Biochemist: The target is a bacterial DNA-binding protein: MTLQELINMKPRPMRVKVTDAAAIMEVNPRFLQMGLQQGKFPFGCGVEMKEWSYYINTERFIRYMTGQTICSKW

The starting antibody Fv is: VH: EVKLDETGGGLVQPGRPMKLSCVASGFTFSLVTMNWVRQSPEKGLEWVAQIGIEFFDSETYYSDSVKGRFTISRDDSKSSVYLQMNNLRVEDMGIYYCTGGPPFREYWGQGTSVTVSS VL: DVVMTQTPLSLPVSLGDQASISCRSSQSLTDSNGYTYFRWYLQKPGQSPKVLIYKASTRKSGVPDRFSGSGSGTDFTLKISRVEAEDLGVYFCSQDLYLPLTFGGGTKLEIK

Structure prediction before any mutation:
Amino acid sequence: MTLQELINMKPRPMRVKVTDAAAIMEVNPRFLQMGLQQGKFPFGCGVEMKEWSYYINTERFIRYMTGQTICSKW
Amino acid sequence: EVKLDETGGGLVQPGRPMKLSCVASGFTFSLVTMNWVRQSPEKGLEWVAQIGIEFFDSETYYSDSVKGRFTISRDDSKSSVYLQMNNLRVEDMGIYYCTGGPPFREYWGQGTSVTVSS
Amino acid sequence: DVVMTQTPLSLPVSLGDQASISCRSSQSLTDSNGYTYFRWYLQKPGQSPKVLIYKASTRKSGVPDRFSGSGSGTDFTLKISRVEAEDLGVYFCSQDLYLPLTFGGGTKLEIK
Repeated sequence: MTLQELINMKPRPMRVKVTDAAAIMEVNPRFLQMGLQQGKFPFGCGVEMKEWSYYINTERFIRYMTGQTICSKW
Repeated sequence: EVKLDETGGGLVQPGRPMKLSCVASGFTFSLVTMNWVRQSPEKGLEWVAQIGIEFFDSETYYSDSVKGRFTISRDDSKSSVYLQMNNLRVEDMGIYYCTGGPPFREYWGQGTSVTVSS
Repeated sequence: DVVMTQTPLSLPVSLGDQASISCRSSQSLTDSNGYTYFRWYLQKPGQSPKVLIYKASTRKSGVPDRFSGSGSGTDFTLKISRVEAEDLGVYFCSQDLYLPLTFGGGTKLEIK
């Protein structure tokens, strides 16, 4: 999945899968997961329950990848 | 090769308008939020305006010092961002850069000089 | 507006010296996730500014490891372990959490 494909999705998805976000970022999915666990990215989080669960907010992710500044707290 | 080319600067009298243009190449311009930033000896680096991508309705934002006088716009079909500057003041003079993108992939032009003098 | 206060304004060095530059913001640049919206730029003579470090401590691709950034919240430091001729120029700190984007006043790194 490319960033343009994500932007063109109808309806707009509320979240992005880790594998799709990692492909757009051109990073290993595990690197992205570890970054989410460690608070290294502003667009999502990881929560440890029985296993780690990850959440990536679509709008915040697109803002991050495009350099949009307007920031509201997560 | 990534390139941002600012044009349109020069000498202008106070109270007069001027339009700056910035043409991009080497990246997908429509996916990049763009800014104008100016630099002067007195004030250093000073953010002027921002325009978002179409996904964000191309929303525009302005510094208080230029709000109401300056208009940022973009034309994605021409890979271009513009700054219309009306009622120019001496304090607006400086080098104007177009710049954009996230910090891990940020682009800057070479700048265009704006001189405001009677 | 977030005020970025940078010191020193001028930093004369000999090649091979260590250099240290400080920047303080008038409000925290770290969000509730722990992400820090702080950058260091270098502007070489006749060039536009270029990002060296973002997120306070992450070097941009291609930046030598002699550059290191540290800090969080309001206090930030850039260190250069061994200054080379290509490192000379003006260093700016900046924040990108709030509009207006704001910059420090600059630190000129120059030969003694």

Structural biologist: Every structure and outcome here is a computed prediction, with no lab measurement behind it.

Biochemist: Numbering each chain sequentially, the first round is heavy F55Y. Phe55, in CDR-H2, packs against the target's Ile7, Arg12 and Ile62. Is the variant predicted to bind worse than the start?

Structural biologist: No, better, so the change stays. Tyr55 keeps that packing, and its backbone hydrogen-bonds to Arg12. A ring with a polar tip may suit a greasy patch bordered by arginine.

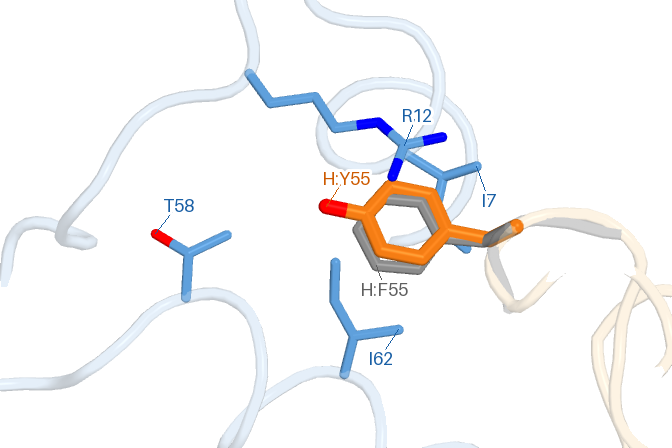
Heavy F55Y near target Ile7, Arg12 and Ile62, with the old side chain gray, the new orange and the target's residues blue. The close-ups each come from a single predicted structure, whose polar contacts are dashed; the text goes by what most predictions agree on, which may be fewer bonds.

Biochemist: Next is heavy L31N/Y55V. Leu31 rests on target Leu3, and Tyr55 on its patch. How would you characterise the effect?

Structural biologist: Very unfavourable: predicted binding falls far below the best design so far. Asn31 still meets Leu3, but Val55 reaches only Ile7. Valine is probably too short, though asparagine against leucine may also cost something.

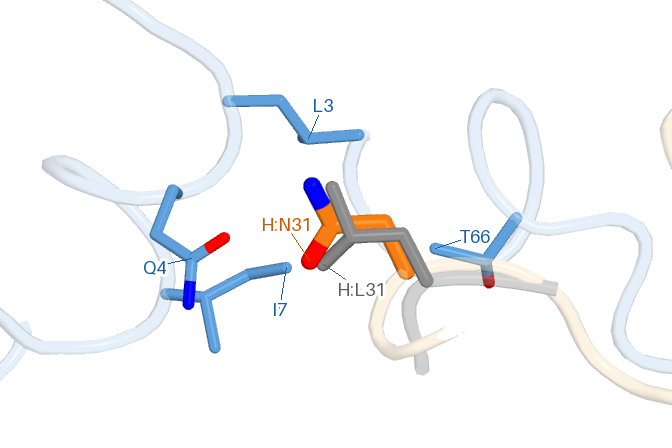
Heavy L31N near target Leu3, Gln4 and Ile7.

Biochemist: Heavy P102G replaces a CDR-H3 proline lying against target Met65 and Gly67. Better or worse?

Structural biologist: Worse, in the model. Glycine only grazes them, and heavy Thr33 and Gln50 lose hydrogen bonds to target Gln68, although heavy Pro103 gains packing. Proline likely supplies both surface and loop stiffness.

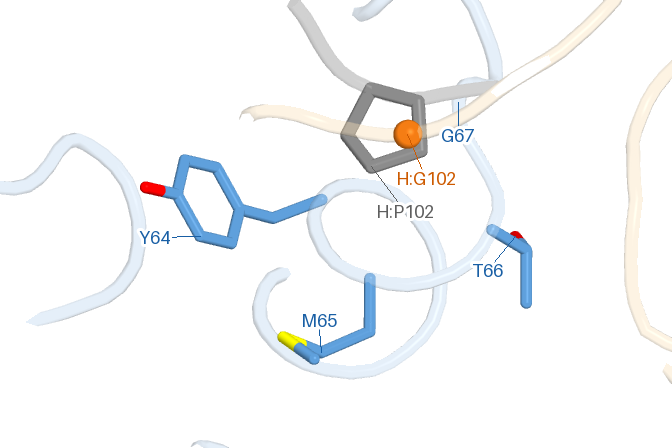
Heavy P102G near target Met65 and Gly67.

Biochemist: In heavy V32A/Y55F, Val32 only brushes target Thr66, while Tyr55 holds Ile7, Arg12 and Ile62. What affinity change is expected?

Structural biologist: A large predicted decrease. Ala32 remains marginal, and Phe55 keeps the packing without the backbone bond. Reversing the earlier gain probably contributes, and Val32 may support its loop.

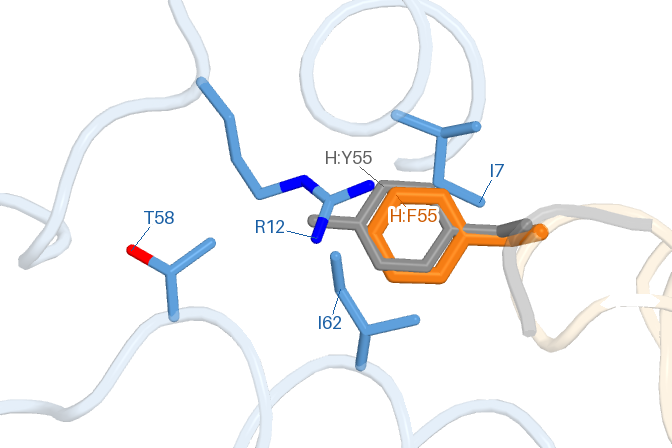
Heavy Y55F near target Ile7, Arg12 and Ile62.

Biochemist: Now heavy F56Y with light L97K. Phe56 sits against target Glu59, Ile62 and Arg63, and Leu97 against Cys71. True or false: this binds less tightly?

Structural biologist: True, much less tightly by prediction. Tyr56 leaves that site for Gln68, and Lys97 scarcely reaches the target. The site may not accommodate a hydroxyl, but this round cannot separate the changes.

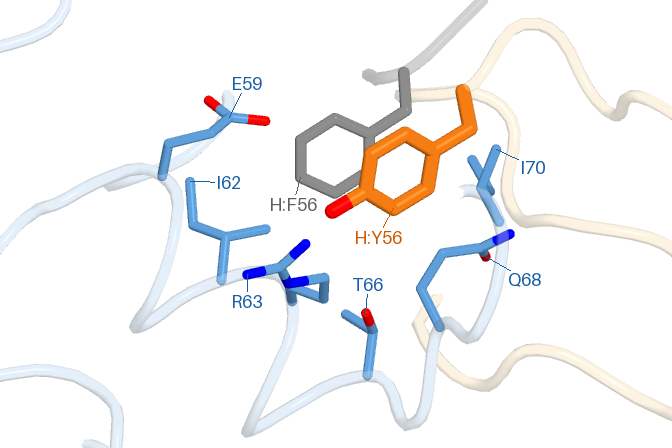
Heavy F56Y near target Glu59, Ile62, Arg63 and Gln68.

Biochemist: Take heavy G52A with light D31E. Gly52 hardly meets target Gln68, and Asp31 has no stable contact. Is this worse than the best design so far?

Structural biologist: No, it is predicted to be better, and both changes carry forward. Ala52 stays peripheral, while Glu31 forms a salt bridge with target Arg60. Glutamate's extra reach plausibly helps, though alanine might also steady CDR-H2.

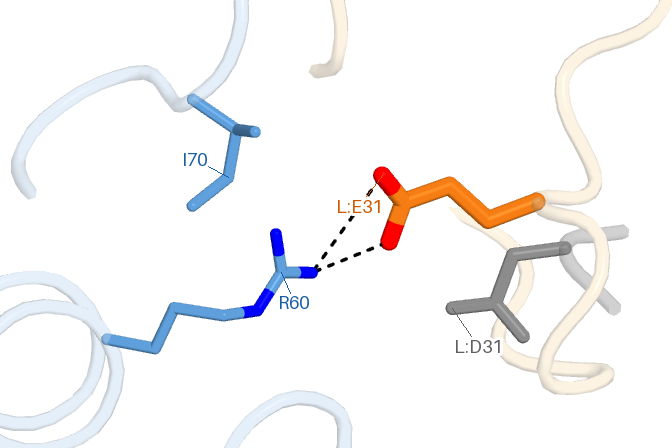
Light D31E near target Arg60 and Ile70.

Biochemist: What is the effect of heavy Y55I with light D96G? Tyr55 occupies the Ile7 patch, and Asp96 just skims target Thr69.

Structural biologist: Modelled binding suffers badly. Ile55 touches the same three residues but lacks the backbone bond, and Gly96 makes little contact. Greasiness may not substitute for a ring, or glycine may loosen CDR-L3.

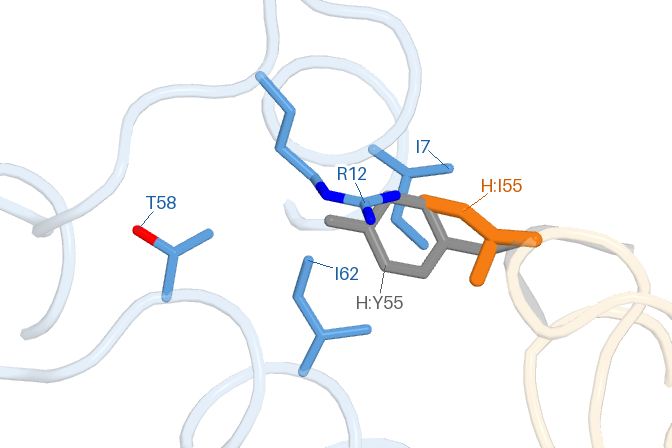
Heavy Y55I near target Ile7, Arg12 and Ile62.

Biochemist: Heavy T33H/Y55L replaces that tyrosine and Thr33, which hydrogen-bonds to target Gln68 and, backbone to backbone, to Thr66. Would it bind better or worse?

Structural biologist: Far worse, the prediction says. No reliable pose emerges, so contacts cannot explain it. Histidine could crowd a close backbone approach, and leucine removes the ring.

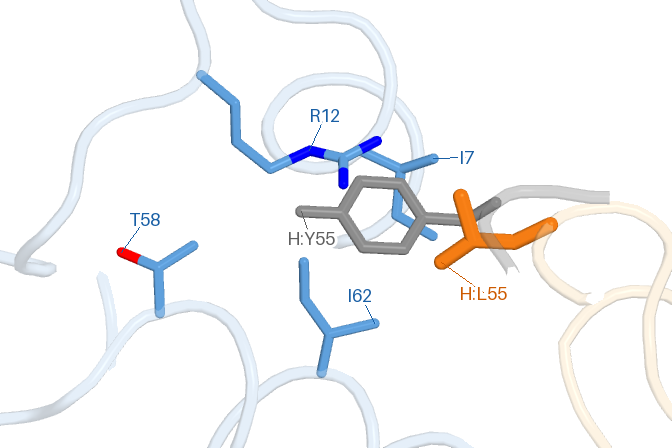
Heavy Y55L near target Ile7, Arg12 and Ile62.

Biochemist: Consider light Y35N/L97K. Tyr35 lies across target Lys40, Phe41 and Pro42, while Leu97 packs against Cys71 and shares a backbone bond with it. What happens to affinity?

Structural biologist: A predicted increase, so both changes are kept. Asn35 touches Lys40 and hydrogen-bonds to its backbone, while Lys97 only grazes Thr69. Heavy Glu59 gains a salt bridge with target Arg63, though bonds to Gln68 and Thr69 disappear. The interface may settle into a better arrangement, but neither change can be credited alone.

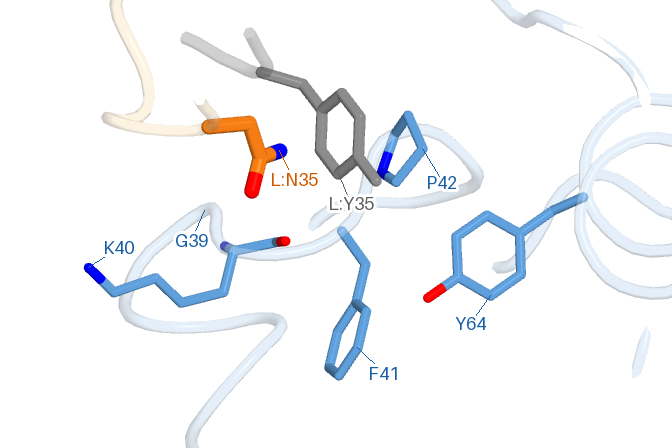
Light Y35N near target Lys40, Phe41 and Pro42.

Biochemist: In heavy I53L/F104Y, Ile53 packs against target Thr66 and Phe104 now barely reaches Tyr64. True or false: binding weakens?

Structural biologist: True, as modelled. Both replacements keep similar contacts, yet light Glu31 loses the hydrogen bonds it now makes to target Ser72. The local contacts don't explain why.

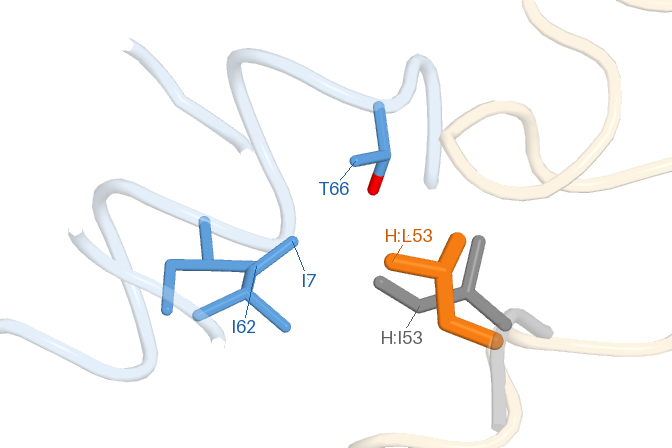
Heavy I53L near target Ile62 and Thr66.

Biochemist: Heavy Y55F/E59D alters the ring on the Ile7 patch and the glutamate paired with target Arg63. Is it worse?

Structural biologist: Yes, far worse by prediction. Asp59 loses the salt bridge, probably being too short, and light Glu31 releases Ser72. Phe55 retains both packing and backbone bond, so that bond doesn't require tyrosine's hydroxyl.

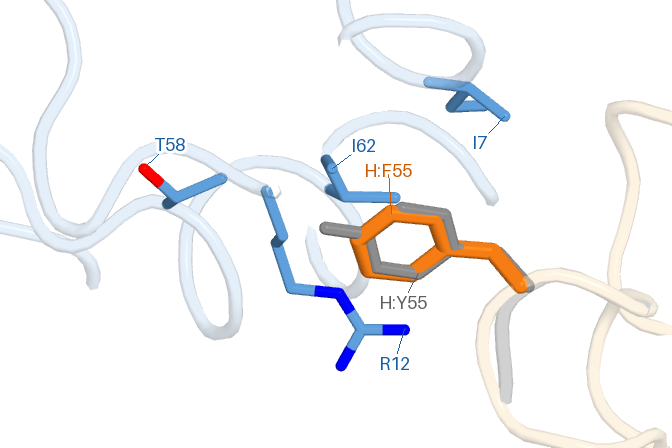
Heavy Y55F near target Ile7, Arg12 and Ile62.

Biochemist: How would you characterise heavy Y55D alone, putting an acid where tyrosine meets target Ile7, Arg12 and Ile62?

Structural biologist: Strongly unfavourable for predicted binding. Asp55 touches Ile7 and forms a salt bridge with Arg12, but loses Ile62 and the backbone bond. Charge pairing apparently cannot repay the lost ring.

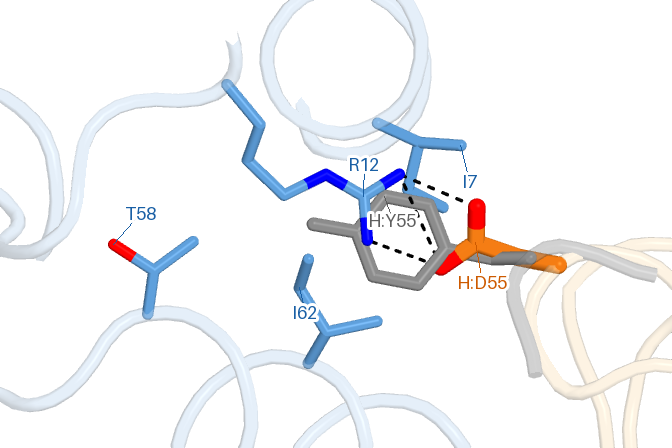
Heavy Y55D near target Ile7, Arg12 and Ile62.

Biochemist: Heavy F56Y/F104Y adds hydroxyls to Phe56, against target Glu59, Ile62 and Arg63, and Phe104, at the fringe of Tyr64. Better or worse?

Structural biologist: Much worse in the model, and the pose shifts. Tyr56 moves to Gln68 and bonds to Arg63's backbone, while Tyr104 reaches Met25, Tyr64 and Met65. The Arg63 salt bridge breaks. Both variants with Tyr56 displace that ring, suggesting phenylalanine fits better.

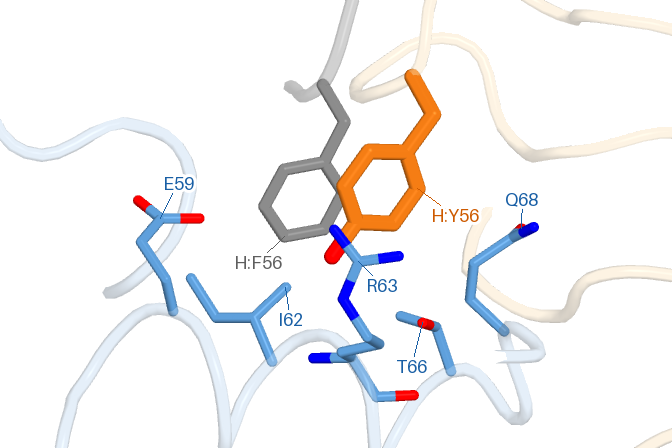
Heavy F56Y near target Ile62, Arg63 and Gln68.

Biochemist: What is expected from heavy Y55D with light E31D? Tyr55 covers its usual patch, and Glu31 hydrogen-bonds to target Ser72's side chain and backbone.

Structural biologist: A large drop in predicted affinity. Asp55 again pairs with Arg12 and loses Ile62, while Asp31 holds no lasting contact. Y55D was very costly alone, so the price of shortening Glu31 is unclear.

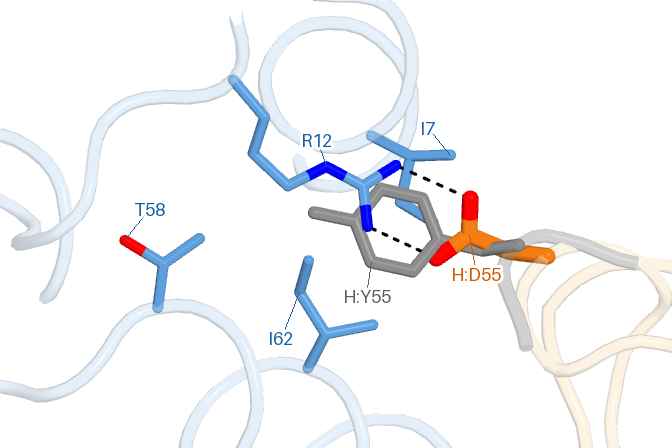
Heavy Y55D near target Ile7, Arg12 and Ile62.

Biochemist: Now heavy A52D with light N35I. Ala52 brushes target Gln68, and Asn35 bonds to Lys40's backbone. True or false: this binds less tightly?

Structural biologist: True, according to the prediction. Asp52 bonds to Gln68 and Ile35 packs across Lys40, Phe41 and Pro42, but the Lys40 bond, Arg63 salt bridge and Ser72 bonds all go. The new contacts seemingly don't compensate.

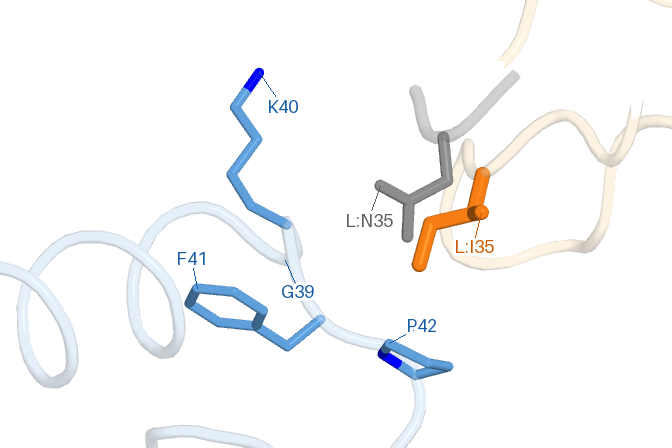
Light N35I near target Lys40, Phe41 and Pro42.

Biochemist: Which design comes out best overall?

Structural biologist: The one carrying heavy G52A/F55Y and light D31E/Y35N/L97K, predicted to bind far better than the start, with a confidently modelled interface: VH: EVKLDETGGGLVQPGRPMKLSCVASGFTFSLVTMNWVRQSPEKGLEWVAQIAIEYFDSETYYSDSVKGRFTISRDDSKSSVYLQMNNLRVEDMGIYYCTGGPPFREYWGQGTSVTVSS VL: DVVMTQTPLSLPVSLGDQASISCRSSQSLTESNGNTYFRWYLQKPGQSPKVLIYKASTRKSGVPDRFSGSGSGTDFTLKISRVEAEDLGVYFCSQDKYLPLTFGGGTKLEIK

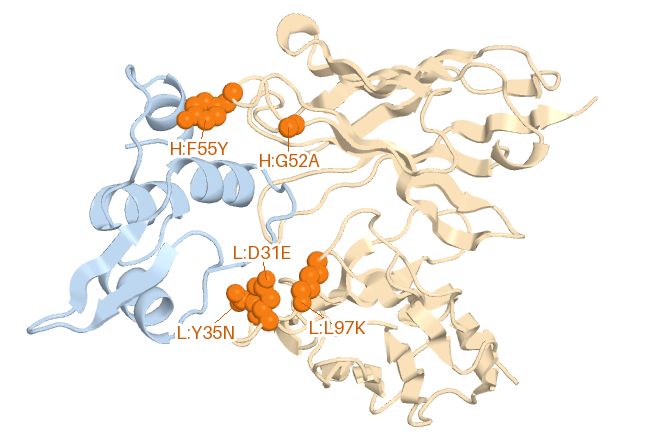
The final complex, with the target pale blue, the binder pale orange and side chains that differ from the start as orange spheres.

Biochemist: So what does this target want from a binder?

Structural biologist: The predictions favour two rings in heavy CDR-H2: tyrosine at 55 on target Ile7, Arg12 and Ile62, and probably phenylalanine at 56 against Ile62 and Arg63. Around them, keep heavy Leu31 on Leu3, compact Thr33 and Ile53 at Thr66, and prolines at 102 and 103 by Tyr64 and Met65.

At the polar edges, they favour glutamate's reach at heavy 59 for Arg63 and light 31 for Ser72, with light Asn33 and Asn35 bonding to the backbone of Gly39 and Lys40. Most of these preferences rest on paired changes or contacts alone.

The clearest things to avoid are aspartate at heavy 55 and glycine at heavy 102. Aliphatic residues at heavy 55, tyrosine at heavy 56 and shortened glutamates also look unfavourable, though each came with another change.